How does a small antibody domain grip a surface where long, charged side chains lie among oily ones? Covering the oily groups is useful, but burying a charge without a partner is costly. That is the problem posed by a largely helical face of the bacterial addiction module toxin RelE.

Our target is: MSPRLFKTKRFSMQVGKAWIDDDELREAFTEMLNGQGDNLGGGVWKKRLNANRHRSIVLAKGGHYWIYQFLYAKKDQSNISPRQLADLRKLAKTYGGLTEMEIQRLLDMKEFVEIPHE

Our starting nanobody is: QVQLQESGGGLVQAGGSLRLSCAASGHTVSPIGTGWFRQAPGKEREFVGAIDWLDDSTSYADSVKDRFTISRDNAKNTVYLEMNNLKPEDTAVYYCAAVVYLAFDLNRPEVYLYWGQGTQVTVSS

A model of the two together, with the target as the first chain:
């Protein structure tokens, strides 16, 4: 089952303000699939960006869907809080329950944007 | 799938109060946000207010600000809309709706994947 990678509208605005493009996000995702990310359990992953080394991205994985959730800078928070992690795990479980029709609706509304990868 | 059930609607005199409840069930998908909308006859559905479950932040339409309050049960399955100082203009069918992703704008009805069937609130003068 091939993974599908998305970003939310909120995440898209965060990375746009930071000038982080889809190529950097695709690279980070590929490195995560190759074991170079932090698996926090319950479908929650984080990784430090290569070209933006003071920033980390957080993803929620549900089934074969991977969704970039938010971006944080080390100076603003040292790590994901226990409450954030619990909430992100619920979100990952929710994403694993989404049907293809529900995913398409989120794409049509532009609340999700798919990041093509190979 | 999320099933939503509103309750607490009814007839009330102007200046009165009501509390609406929105209970979520069908626990294979958990909401992360709840919005309240209302629709009067012949009008478009309008945003009333919303609560983000991740940080409990709330937002309200200007027309209900300072009169309506949204809160969430600590058990995380029920959201309330406290309506105070009700006016005849508040007469409408009230809907709760749920979002299951981290949406940018909770005031837009199109971001909500699941909707309740609505409860009538009637405010007499």
């Amino acid at each position: 089952m091939s993974p599908r990678l998305f970003k939310t509208k909120r995440f898209s605005m965060q990375v746009g303000k930071a000038w982080i493009d889809d190529d950097e996000l695709r690279e980070a995702f590929t490195e995560m699939l190759n074991g170079q990310g932090d698996n926090l359990g319950g479908g929650v992953w984080k990784k430090r960006l290569n070209a933006n080394r003071h920033r980390s991205i957080v993803l929620a994985k549900g089934g074969h869907y991977w969704i970039y959730q938010f971006l944080y800078a080390k100076k603003d928070q040292s790590n994901i809080s226990p409450r954030q992690l619990a909430d992100l795990r619920k979100l990952a479980k929710t994403y694993g329950g989404l049907t293809e029709m529900e995913i398409q609706r989120l794409l049509d509304m532009k609340e999700f944007v798919e990041i093509p990868h190979e | 799938q999320v099933q939503l059930q509103e309750s607490g609607g009814g007839l009330v005199q102007a200046g009165g109060s009501l509390r609406l409840s929105c209970a979520a069930s069908g626990h294979t998908v958990s909401p992360i946000g709840t919005g309240w909308f209302r629709q009067a006859p012949g009008k478009e559905r309008e945003f009333v207010g919303a609560i983000d479950w991740l940080d409990d932040s709330t937002s309200y339409a200007d027309s209900v600000k300072d009169r309506f309050t949204i809160s969430r049960d600590n058990a995380k399955n029920t959201v309330y809309l406290e309506m105070n100082n009700l006016k005849p203009e508040d007469t409408a069918v009230y809907y709760c709706a749920a979002v299951v992703y981290l949406a940018f704008d909770l005031n837009r009805p199109e971001v909500y994947l699941y909707w309740g069937q609505g409860t009538q609130v009637t405010v007499s003068s």

Every structure here is a prediction, and every verdict on binding comes from scoring those models, not from experiment. Mutations are always in the nanobody, numbered sequentially along its chain.

## Step 1: E110K

We begin by reversing a charge in CDR3, where Glu110 has no assignable contacts because the starting design lacks a reliable pose. The mutation is predicted to strengthen binding, giving us our current lead. Lys110 only brushes the target's Arg105 and Met109, which hardly explains the gain.

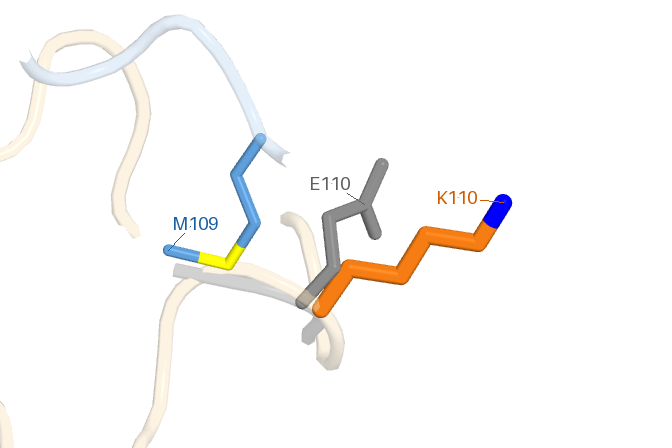
E110K near target Met109, with old side chains gray, new ones orange and target residues blue. Only one of the repeated predictions is pictured each time, with dashes for its possible hydrogen bonds; the discussion ignores those that don't recur across predictions.

## Step 2: D55K+V111N

Asp55 in CDR2 has no steady partner, while Val111 in CDR3 grazes the target's Met109 and Glu111. The calculation strongly disfavors the pair. No reliable pose remains, and either mutation could be responsible.

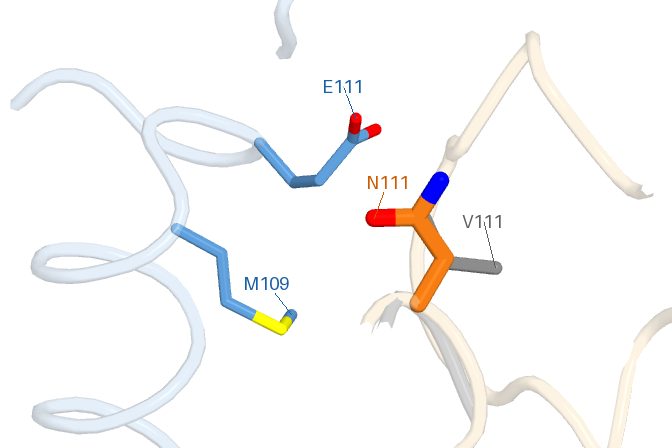
V111N, laid onto the earlier pose, with target Met109 and Glu111.

## Step 3: I32Y+Y112F

Ile32 in CDR1 rests against target Leu91, and Tyr112 in CDR3 lightly touches target Arg105. Predicted binding weakens sharply. The pose again becomes uncertain; tyrosine may be too bulky at 32, though we cannot separate the mutations.

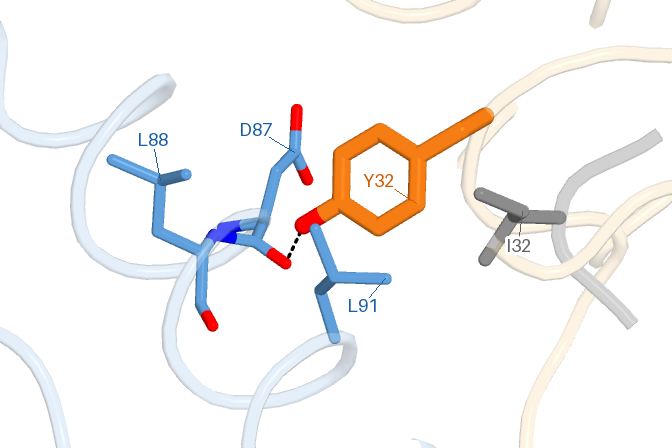
I32Y with target Asp87, Leu88 and Leu91.

## Step 4: L113F

Leu113 in CDR3 leans on target Arg105. With phenylalanine there, predicted binding is essentially unchanged, so we keep the current lead. The ring also reaches the target's Glu102 and Leu106, but wider contact alone brings no evident benefit.

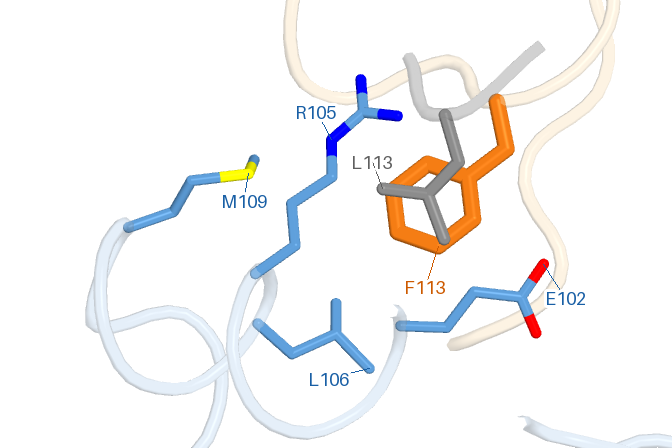
L113F with target Glu102, Arg105, Leu106 and Met109.

## Step 5: S30D+L113F

Now the same mutation joins one at Ser30 in CDR1, which makes a backbone hydrogen bond to target Thr94. The calculation strongly favors this pair, and both are carried forward.

Asp30 keeps that bond and adds a salt bridge to target Lys93, while Phe113 extends to target Met109. Contacts elsewhere rearrange, with the nanobody's Leu54 meeting target Lys90 and its Val100 meeting target Leu98. Since L113F alone changed little, the new charge pair probably drives the gain, though it may need the ring's help.

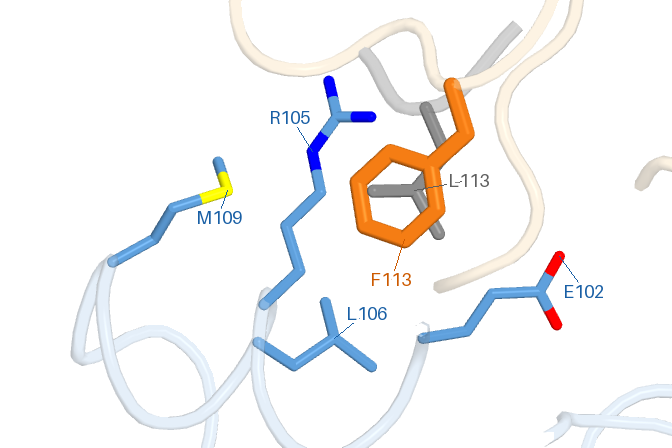
L113F with target Glu102, Arg105, Leu106 and Met109.

## Step 6: D55Q+Y114K

Asp55 now grazes target Arg83, and Tyr114 in CDR3 lies against target Glu102, hydrogen bonding to it. Binding is predicted to weaken greatly. The pose shifts, Gln55 brushes target Arg10, Lys114 finds no steady partner, and Asp30 loses its salt bridge. Offering a lysine to a glutamate does not guarantee a pairing.

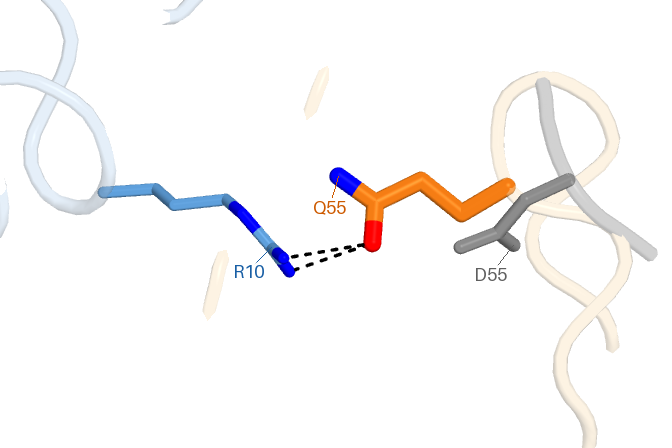
D55Q and target Arg10, with the old binder laid onto the new pose.

## Step 7: V100S+F104E

In CDR3, Val100 contacts target Leu98 and Phe104 lies along target Arg10. This combination is heavily disfavored by the calculation. Glu104 forms a salt bridge with Arg10, but Ser100 only skims target Thr94, and Asp30's bridge breaks. Lost hydrophobic contact may outweigh the new charge pair.

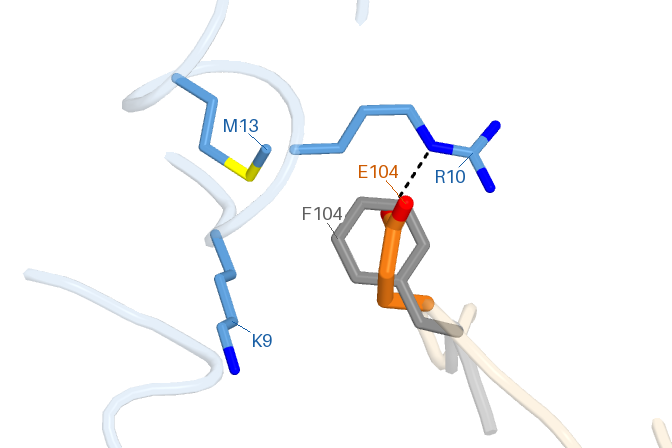
F104E with target Lys9, Arg10 and Met13.

## Step 8: D55L

Here Asp55, at the edge of target Arg83, changes alone. The result is a large weakening of predicted binding. Leu55 settles against target Arg10, while the nanobody's Ile32 and Leu54 lose Thr94 and Lys90, respectively. The aspartate's charge probably helps orient CDR2 on this basic surface.

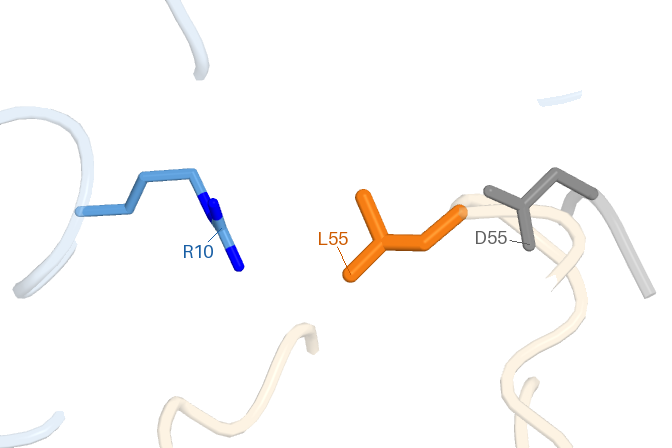
D55L and target Arg10, with the old binder laid onto the new pose.

## Step 9: I32F+D55Y

Aromatic rings replace Ile32, which touches target Leu91 and Thr94, and Asp55, beside target Arg83. The calculation comes down firmly against them. In a shifted pose, Phe32 meets the target's Asp87, Lys90 and Leu91, Tyr55 meets its Arg10, and Asp30 loses its hold. Removing Asp55 could suffice to explain this, so the ring at 32 remains only a suspect.

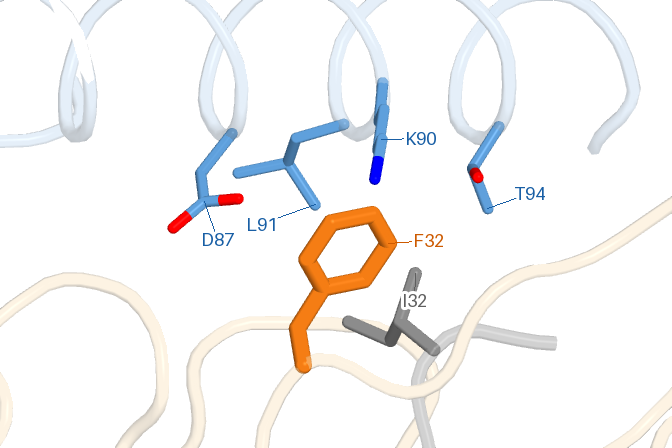
I32F with target Asp87, Lys90, Leu91 and Thr94.

## Step 10: L102D+N107D

In CDR3, Leu102 contacts target Leu91 and makes a backbone hydrogen bond to target Tyr95; Asn107 has no steady partner. Together the mutations are predicted to strengthen binding, and both enter the current lead. Asp102 keeps the backbone bond and forms a salt bridge with target Arg10, while Asp107 stays unpartnered. The bridge is the likelier cause, although neither mutation is tested alone.

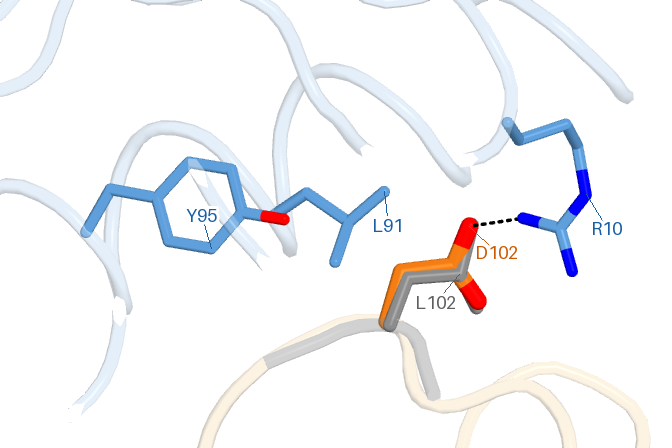
L102D with target Arg10, Leu91 and Tyr95.

## Step 11: V29I+D30I

Back in CDR1, Val29 sits against target Thr94 and Gly97, and Asp30 pairs with target Lys93. Predicted binding weakens substantially. Ile29 retains only Gly97, while Ile30 keeps the backbone bond and touches Lys93 without answering its charge. Losing the salt bridge is a plausible cause, consistent with step 5.

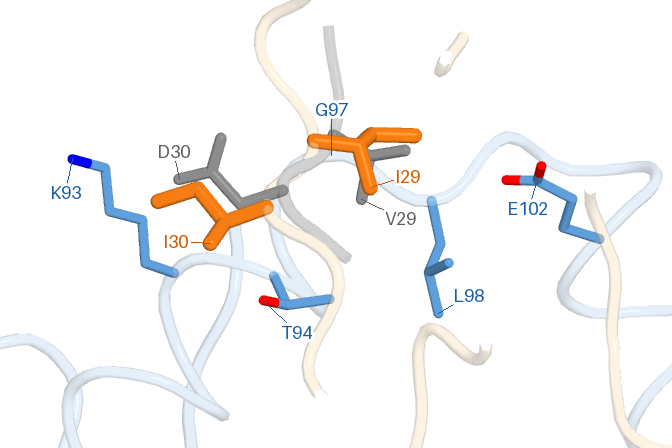
V29I+D30I with target Lys93, Thr94, Gly97, Leu98 and Glu102.

## Step 12: G33H+D105Y

Neither Gly33 in CDR1 nor Asp105 in CDR3 makes steady target contact. Enlarging both is strongly disfavored in the calculation. His33 finds no partner, while Tyr105 hydrogen bonds to the target's Lys9 and Glu111. The pose shifts and Asp30's bridge disappears, suggesting that the new contacts come at CDR1's expense.

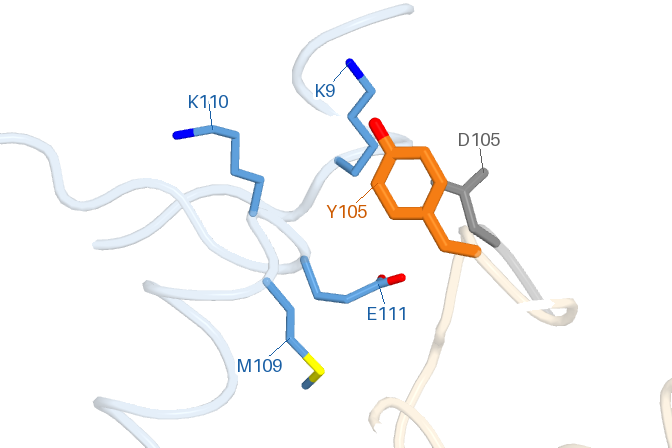
D105Y with target Lys9, Met109, Lys110 and Glu111, the old binder laid onto the new pose.

## Step 13: F104H

We return to Phe104, whose ring rests on target Arg10. Histidine leaves predicted binding about level, and the current lead stays. His104 makes only glancing contact with Arg10, so close packing here seems dispensable.

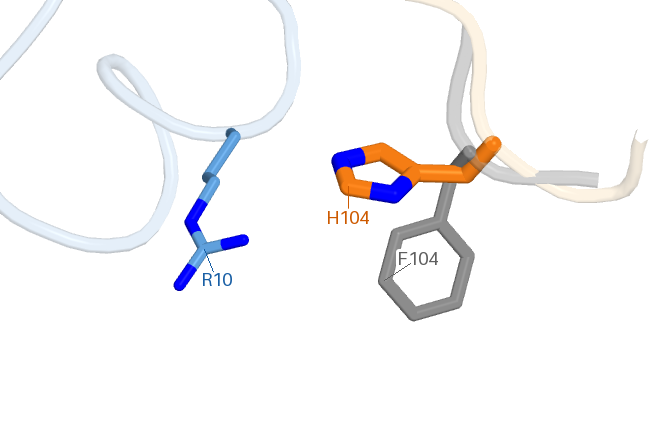
F104H with target Arg10.

## Step 14: W53L+F104D

This step changes Trp53 in CDR2, which has no steady partner, along with Phe104, still against target Arg10. The calculation shows no real preference, and neither is retained. Leu53 brushes target Lys90, and Asp104 has no stable contact. This tolerance at 104 casts suspicion on V100S in step 7, though the background and acid differ.

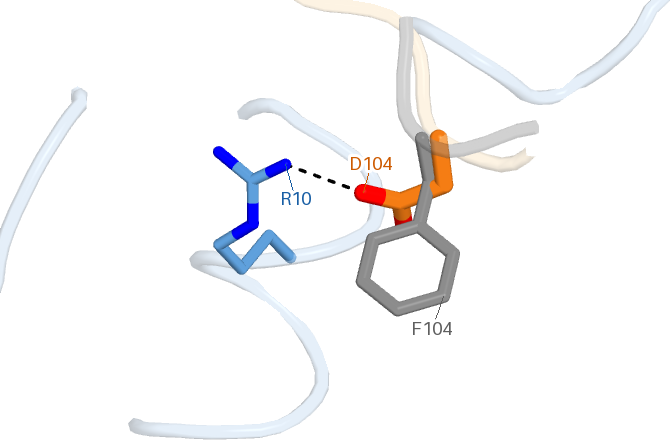
F104D with target Arg10.

## Step 15: D52N

Asp52 in CDR2 has no steady target contact. Neutralizing it is predicted to weaken binding. Asn52 is equally unpartnered, but the nanobody's Leu54 loses target Lys90, and its Arg72 approaches that same positive charge. The effect is probably indirect, through electrostatics or loop shape.

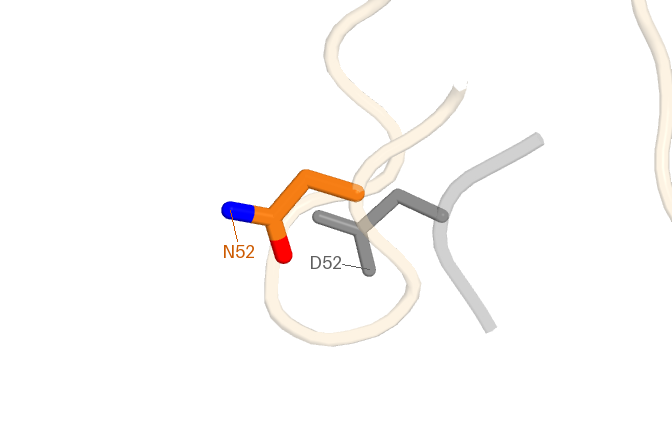
D52N, with no target residue close enough to draw.

## Step 16: F113M

Phe113 spans the target's Glu102, Arg105, Leu106 and Met109. Methionine is disfavored by the calculation. It covers the same residues and adds a backbone hydrogen bond to Arg105, but the nanobody's Lys110 and Tyr112 lose theirs, and Asp30's bridge breaks. A rigid ring may hold this arrangement better than a flexible chain.

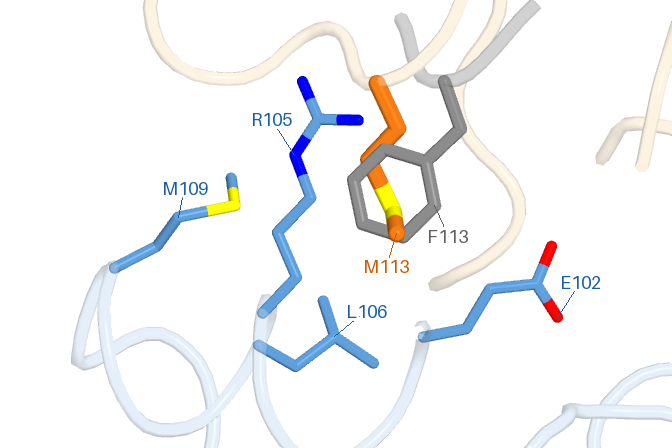
F113M with target Glu102, Arg105, Leu106 and Met109.

## What this target asks for

The best design is the lead from step 10, carrying S30D+L102D+N107D+E110K+L113F. It has a confidently modelled interface and is predicted to bind far more strongly than the start.

Its sequence is: QVQLQESGGGLVQAGGSLRLSCAASGHTVDPIGTGWFRQAPGKEREFVGAIDWLDDSTSYADSVKDRFTISRDNAKNTVYLEMNNLKPEDTAVYYCAAVVYDAFDLDRPKVYFYWGQGTQVTVSS

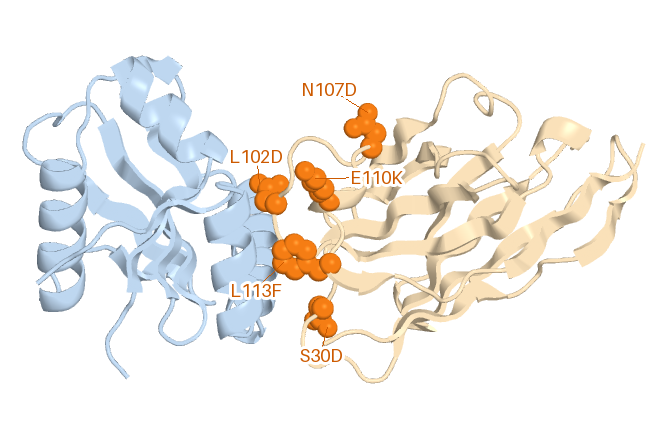
The final complex, with the target pale blue, the nanobody pale orange and side chains that differ from the start as orange spheres.

The predictions favor acids at nanobody positions 30 and 102, facing the target's Lys93 and Arg10. They also favor keeping Asp52 and Asp55, despite their sparse contacts.

Aliphatic side chains at nanobody positions 29, 32, 54 and 100 cover the target from Asp87 to Leu98. Further along, aromatic Tyr101, Phe113 and Tyr114 meet the target's stretch from Glu102 to Glu111, while Lys110 and Tyr112 make backbone hydrogen bonds to its Arg105. Position 104 appears forgiving.

The calculations argue against removing the acids at 30, 52 and 55, against methionine at 113 and, less certainly, against extra bulk at 32 or a polar residue at 100. Above all, they caution against gaining a local contact while losing Asp30's pairing with target Lys93.